A phenylalanine with an aspartate right beside it marks this site on an acyl carrier protein from Actinomycetes. Around it, short helices and loops mix acidic side chains with leucines and other hydrophobic residues. The binder is a nanobody, whose variable loops are called CDR1, CDR2 and CDR3.

The target sequence is MSTDMGTDVGTDVLKDIVGMLVDVVGEDFLLDLDVGLDTTFNEDLALESIEFVALAEKLQRRYGERVEFAAFIAGMDLDQIMRMTVGDLVRHVESRLRPAGL

The starting nanobody is QVQLQESGGGLVQAGGSLRLSCAASGTIFRINLMGWYRQAPGKEREFVATIRSSGRTAYADSVKGRFTISRDNAKNTVYLQMNSLKPEDTAVYYCAVKAPVPPLSFFTDSYWGQGTQVTVSS

Numbering runs sequentially along each chain, not by an antibody scheme. All structures are computed, and every statement about binding is a prediction from a modeled interface, not a measurement. Mutations are always in the nanobody, and each mutant is built on and compared with the current lead. That is initially the starting design, which cannot be placed reliably on the target.

The first mutant has asparagine in place of Lys98 and methionine in place of Thr108, both in CDR3 and neither with known contacts. It ranks lower. Its placement is also uncertain, so contacts cannot explain the result.

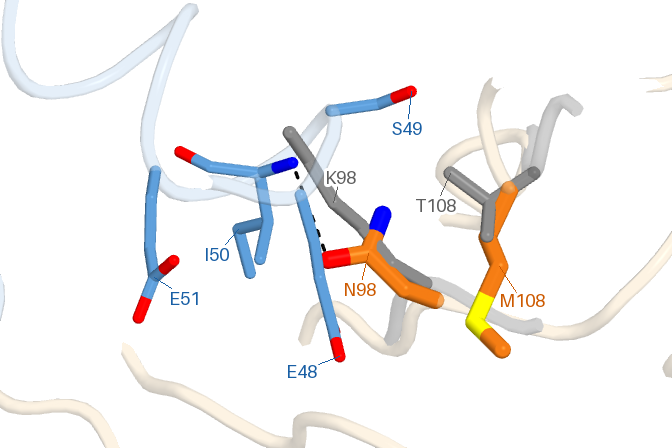
Mutations at 98 and 108 near target Glu48 and Glu51, with the old binder laid onto the new pose; old side chains are gray, new ones orange and target residues blue. Dashes in these pictures mark polar contacts in a single prediction; the text goes by what most predictions agree on, which may be fewer bonds.

Next come glutamine in place of Lys98 and threonine in place of Ser110, also in CDR3. This is a poorer predicted binder, again without a dependable pose. Removing a positive charge may be costly against an acidic target, though the mutations cannot be separated.

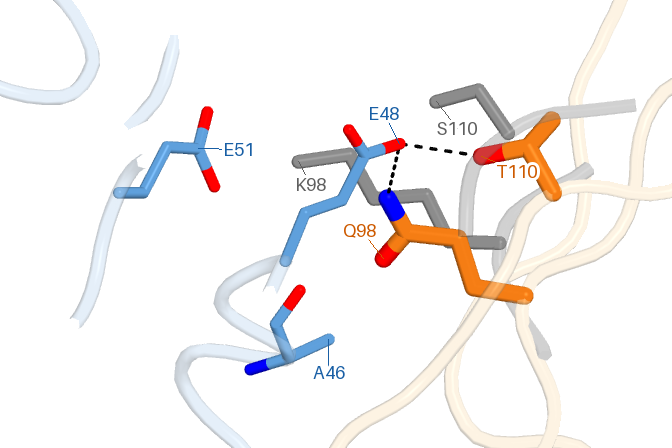
Gln98 and Thr110 with target Ala46, Glu48 and Glu51.

Threonine in place of Ser105 is paired with aspartate in place of Ser110, both in CDR3. The mutant ranks lower. No trustworthy interface emerges, so repulsion between the added carboxylate and the acidic target is only a guess.

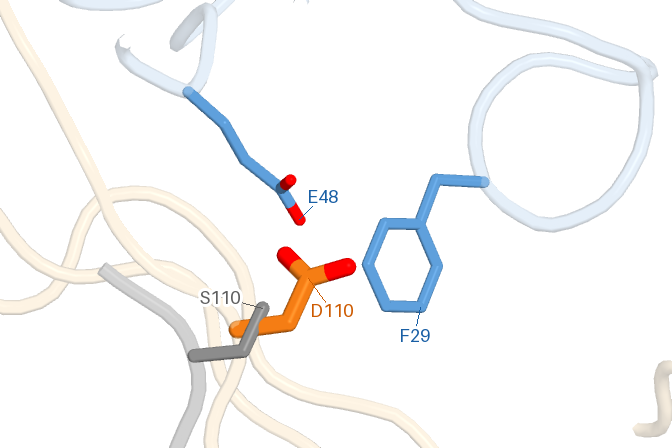
Asp110 with target Phe29 and Glu48.

Glutamate in place of Leu33 in CDR1 comes with tyrosine in place of Phe107 in CDR3. Together they are predicted to be deleterious. Both make a hydrophobic side chain more polar, but the pose remains too uncertain to say which matters.

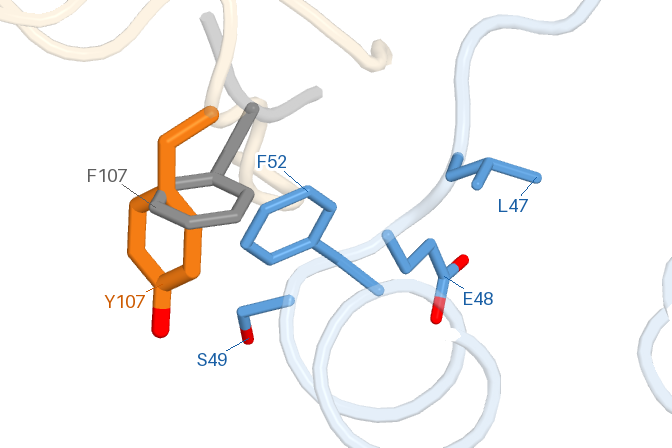
Tyr107 with target Leu47, Glu48, Ser49 and Phe52.

Another mutant has lysine in place of Arg30 in CDR1 and serine in place of Thr108, whose contacts are likewise unknown. It ranks higher and becomes the current lead, now with a well-defined pose. Lys30 forms a salt bridge, a pairing of opposite charges, with target Glu43. Ser108 rests against target Ala46 and makes a backbone-to-backbone hydrogen bond with target Leu47. Losing threonine's methyl group may let the backbones approach, but either mutation could be responsible.

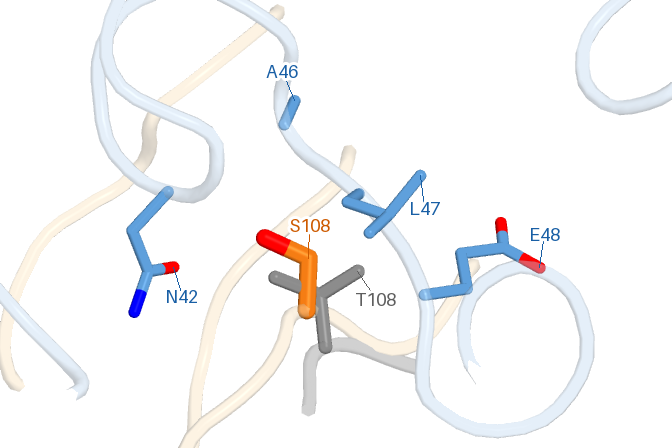
Ser108 with target Asn42, Ala46, Leu47 and Glu48.

With those mutations carried forward, the next is serine in place of Asp109, a CDR3 residue that only grazes target Ser49. The mutant is predicted to bind more weakly, and its placement becomes unreliable. So light a contact does not explain this; the aspartate may help shape its own loop.

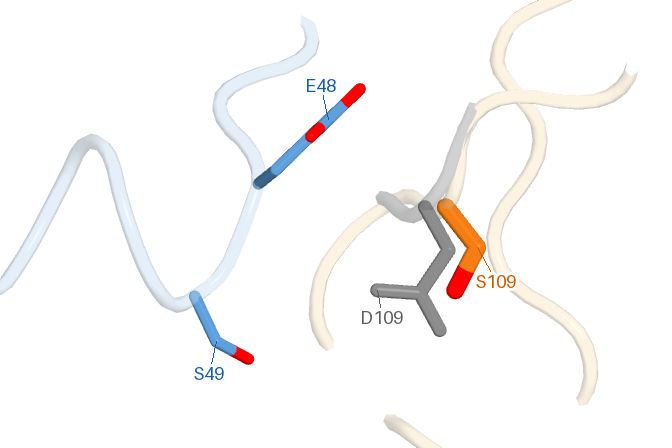
Ser109 with target Glu48 and Ser49.

Proline in place of Arg52 is combined with glycine in place of Asp109. From CDR2, Arg52 forms a salt bridge with target Asp32, hydrogen-bonds to the backbone of target Phe29 and Asp44, and lies against target Leu33. The mutant ranks lower and has no settled pose. Proline can supply neither the charge nor those hydrogen bonds, although losing Asp109 may also contribute.

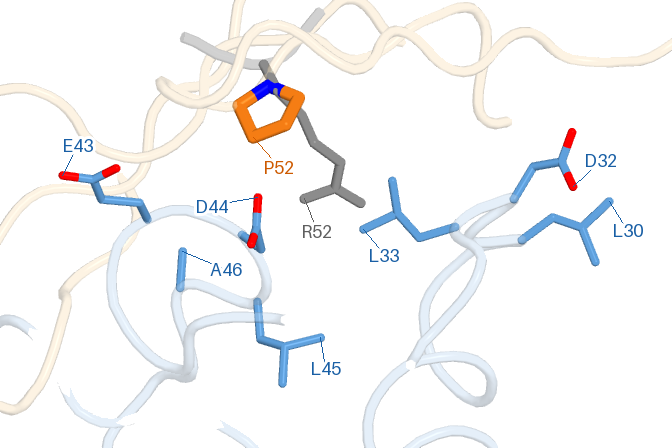
Pro52 with target Asp32, Leu33, Asp44 and their neighbors.

The next mutant has glutamine in place of Asn32 in CDR1 and isoleucine in place of Ser105. Asn32 hydrogen-bonds to the side chain and backbone of target Asn42 and touches target Glu43 and Ala46, while Ser105 just brushes target Ser49. It is a poorer predicted binder, with uncertain placement. The longer amide may overshoot its partners, or isoleucine may crowd the loop.

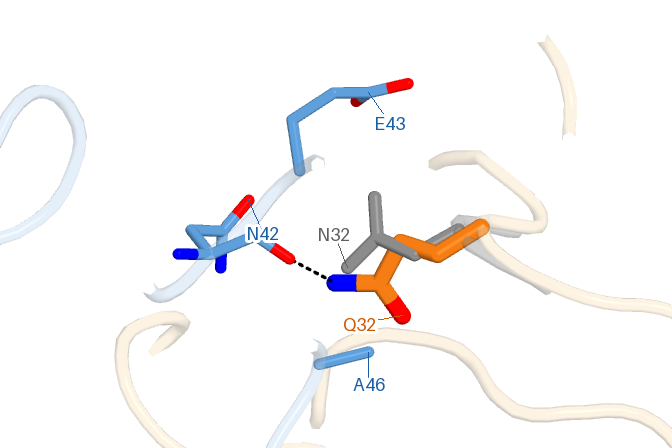
Gln32 with target Asn42, Glu43 and Ala46.

Tyrosine in place of Phe106 adds a hydroxyl to a CDR3 residue that leans on target Leu78 and Ile81 and hydrogen-bonds through its backbone to target Asn42. The mutation is predicted to be neutral and is not kept. Tyr106 retains the Leu78 and Asn42 contacts but loses Ile81, while the nanobody's Ser105 gains a hydrogen bond to target Ser49. Either aromatic ring seems adequate here.

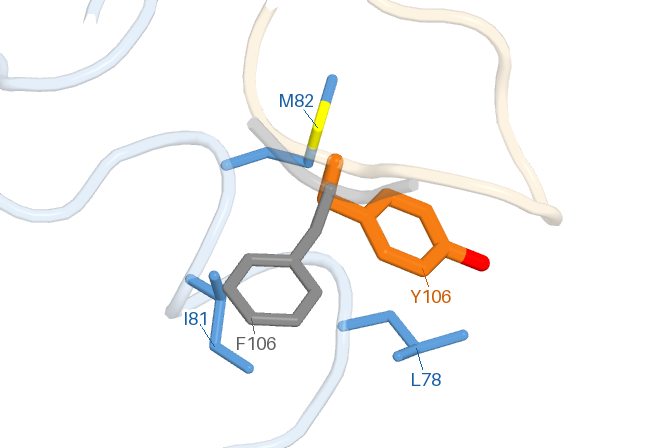
Tyr106 with target Leu78, Ile81 and Met82.

Glutamine in place of Thr57 in CDR2 accompanies tyrosine in place of Ser110. Thr57 hardly reaches target Asp32, whereas Ser110 hydrogen-bonds to target Glu48. This mutant ranks lower and cannot be placed with confidence. A bulky ring probably cannot reproduce serine's short-range bond, though its effect is not isolated.

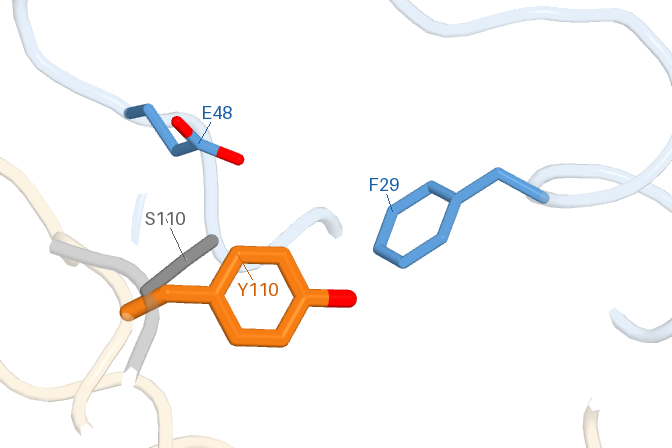
Tyr110 with target Phe29 and Glu48.

Now asparagine in place of Lys30 joins histidine in place of Arg56. Lys30 pairs with target Glu43, and Arg56, in CDR2, lies against target Asp32 and hydrogen-bonds to its backbone. The mutant is predicted to bind more weakly. Its pose is ill defined, plausibly because both replacements give up length and positive charge beside acidic residues.

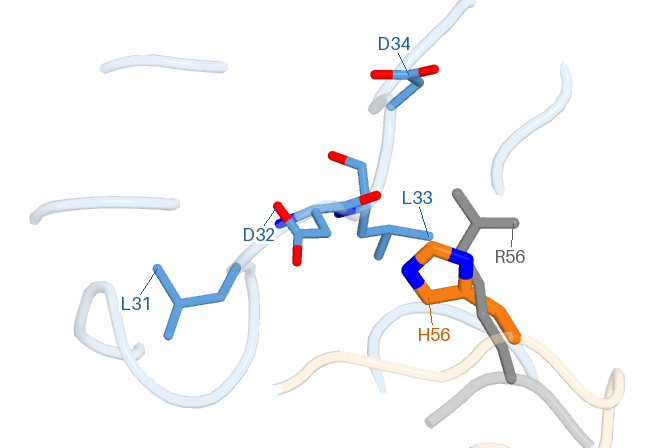
His56 with target Leu31, Asp32, Leu33 and Asp34.

Valine in place of Phe107 changes a residue nestled against target Glu48, Ser49, Phe52 and Ile81. This is predicted to be deleterious, and the well-defined pose disappears. Valine is hydrophobic too, but probably too small to cover the surface that the ring spans.

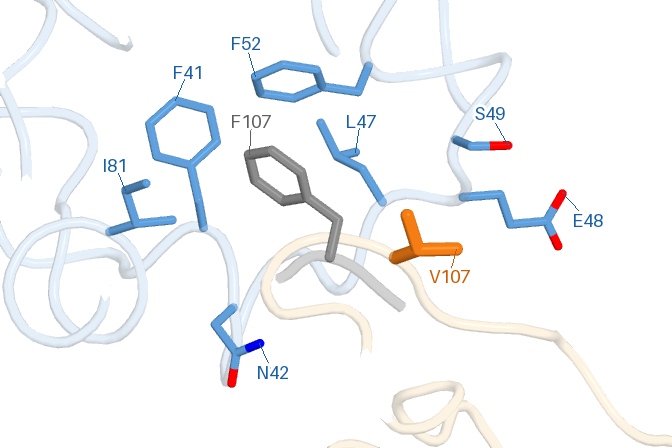
Val107 with target Glu48, Ser49, Phe52, Ile81 and nearby residues.

Arginine in place of Lys98 alters a side chain that touches target Ala46 and forms a salt bridge with target Glu48. The mutant ranks far higher and becomes the current lead. Arg98 still lies against both, but its salt bridge goes to target Glu51, and it adds packing on target Phe29 and a hydrogen bond to the Ala46 backbone. Elsewhere, the nanobody's Arg52 gains a hydrogen bond to the backbone of target Leu45, and Ser110 bonds through its own backbone to Glu48. The charge is unchanged, so the gain likely comes from arginine's reach and its flat guanidinium group, which can engage several partners at once.

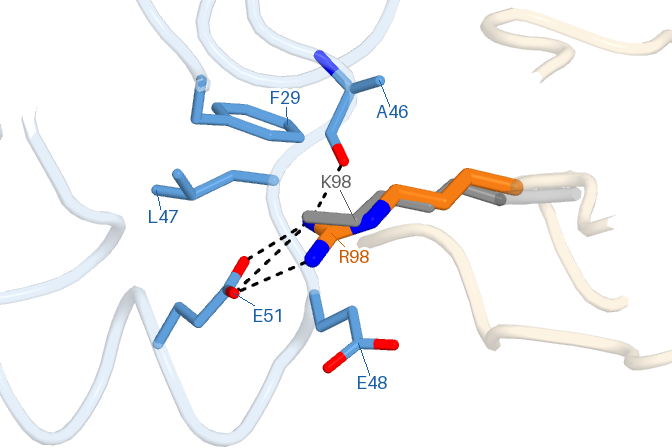
Arg98 with target Phe29, Ala46, Glu48 and Glu51.

The following mutant has arginine in place of Leu33 and arginine in place of Pro100. The nanobody's Leu33 rests on target Phe29, and Pro100, in CDR3, skims target Asn42 and Met82. It is a better predicted binder, and both mutations are carried forward. Arg33 keeps the Phe29 contact while adding a salt bridge with target Asp32 and a hydrogen bond to the backbone of target Asp28. Arg100 lies along Asn42 and pairs with target Glu43. Nearby contacts adjust, with the nanobody's Thr50 gaining a hydrogen bond to Asp32. Both new charges find acidic partners, so either or both may help.

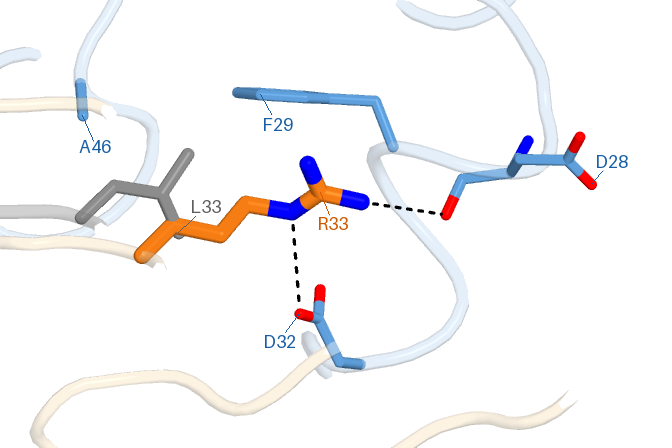
Arg33 with target Asp28, Phe29, Asp32 and Ala46.

Serine in place of Thr50 trims a methyl group from the CDR2 residue that now hydrogen-bonds to target Asp32. The mutant is predicted to bind more tightly and takes over as the current lead. Ser50 keeps that bond, while Arg33 loses its link to the backbone of target Asp28. The contacts do not account for the gain.

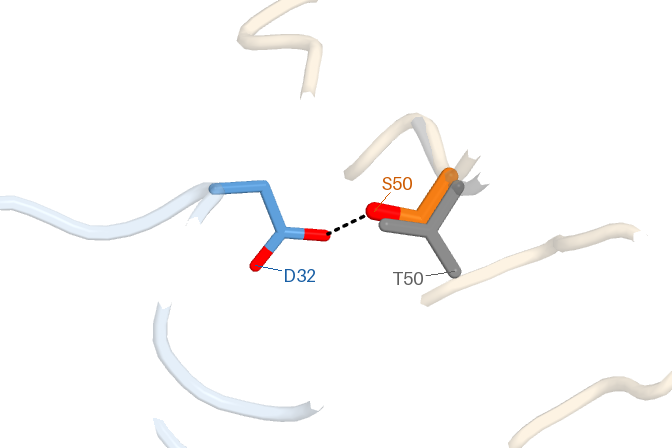
Ser50 with target Asp32.

Isoleucine in place of Arg33 changes the residue that covers target Phe29 and pairs with target Asp32. It ranks far lower. Ile33 makes only glancing contact with target Leu45 and Ala46. The nanobody's Ser50 also loses its bond to Asp32, and Arg52 loses contacts with Phe29 and Leu45. Arg33 thus appears to support a network that a short, uncharged side chain cannot maintain.

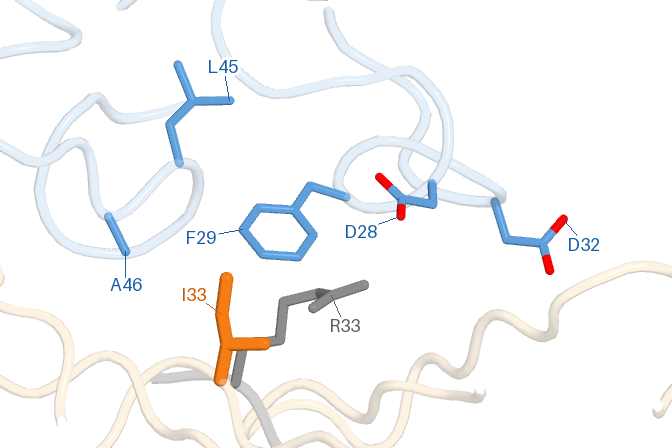
Ile33 with target Phe29, Asp32, Leu45 and Ala46.

Serine in place of Phe106 comes with lysine in place of Ser108. Phe106 sits on target Leu78, and Ser108 touches target Ala46 and bonds to the backbone of target Leu47. The result is a far poorer predicted binder, and the nanobody shifts position. Ser106 has no lasting contact, Lys108 lies against target Val25, and framework Phe47 leaves target Asp28 and Leu31. New CDR2 bonds to target Glu43 and Asp44 evidently do not compensate. The lost ring, the longer side chain at 108, or both may dislodge CDR3.

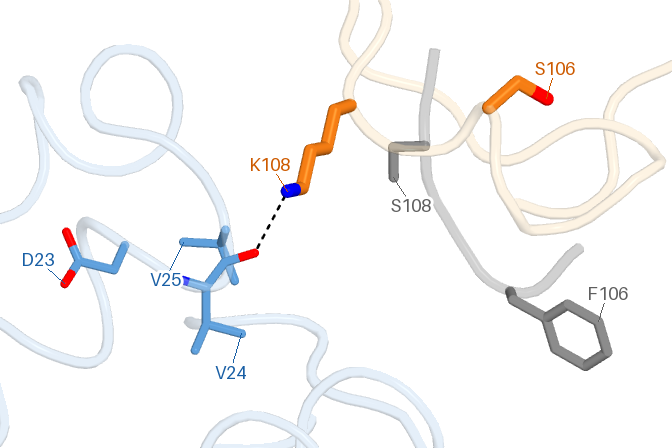
Ser106 and Lys108 with target Asp23, Val24 and Val25, with the old binder laid onto the new pose.

Asparagine in place of Arg56 is paired with serine in place of Arg98. Arg56 bonds to the backbone of target Asp32, while Arg98 engages target Phe29, Ala46, Glu48 and Glu51. The mutant is predicted to bind much more weakly and has no reliable pose. Losing Arg98 is the likelier cause, given its earlier effect alone, but Arg56 may matter too.

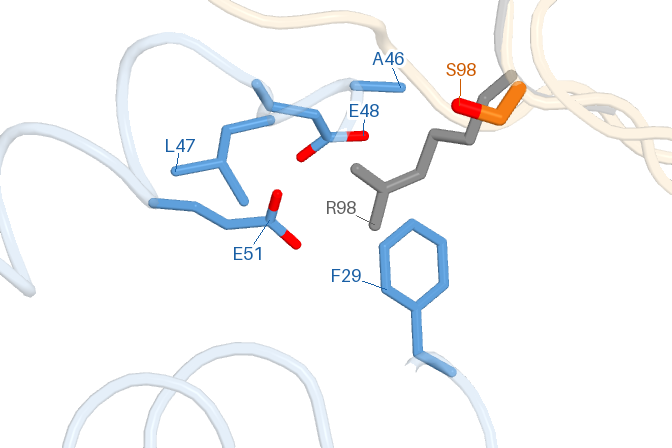
Ser98 with target Phe29, Ala46, Glu48 and Glu51, with the mutant laid onto the earlier design's pose.

The best design overall is therefore the lead that introduced Ser50, which also carries Lys30, Arg33, Arg98, Arg100 and Ser108. It ranks far higher than the start and has a confidently predicted interface.

Its sequence is QVQLQESGGGLVQAGGSLRLSCAASGTIFKINRMGWYRQAPGKEREFVASIRSSGRTAYADSVKGRFTISRDNAKNTVYLQMNSLKPEDTAVYYCAVRARVPPLSFFSDSYWGQGTQVTVSS

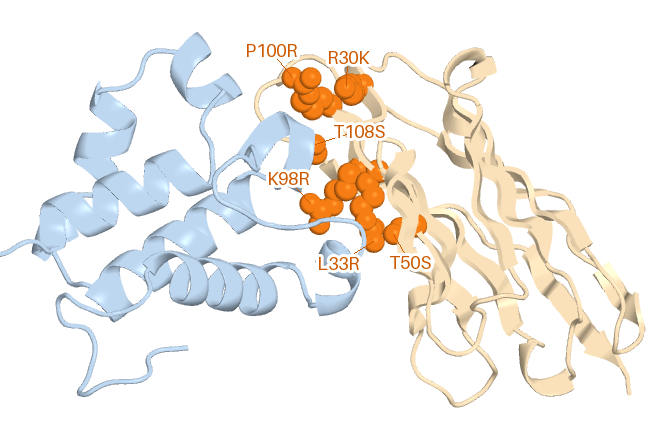
The final complex, with the target pale blue, the binder pale orange and side chains that differ from the start as orange spheres.

Against this target, the predictions favor long, positively charged side chains that both pack and pair with acids. The clearest cases are the nanobody's Arg98, reaching target Phe29 and Glu51, and Arg33, reaching target Phe29 and Asp32. In the model, the nanobody's Arg52, Arg56 and Ser50 also converge on Asp32, while Lys30 and Arg100 meet target Glu43, though of these only Ser50 is tested alone.

The predictions also favor aromatic rings in CDR3: phenylalanine at 107 against target Phe52, and phenylalanine or tyrosine at 106 against target Leu78. Small polar residues appear to suit the close approaches, with serine at 50, 108 and 110 and asparagine at 32, and Asp109 is worth keeping despite its slight contact. What they disfavor is stripping the positive charges, shrinking the rings, or adding bulk where the nanobody runs alongside the target's loop from Ala46 to Glu48, although much of that evidence comes from paired mutations.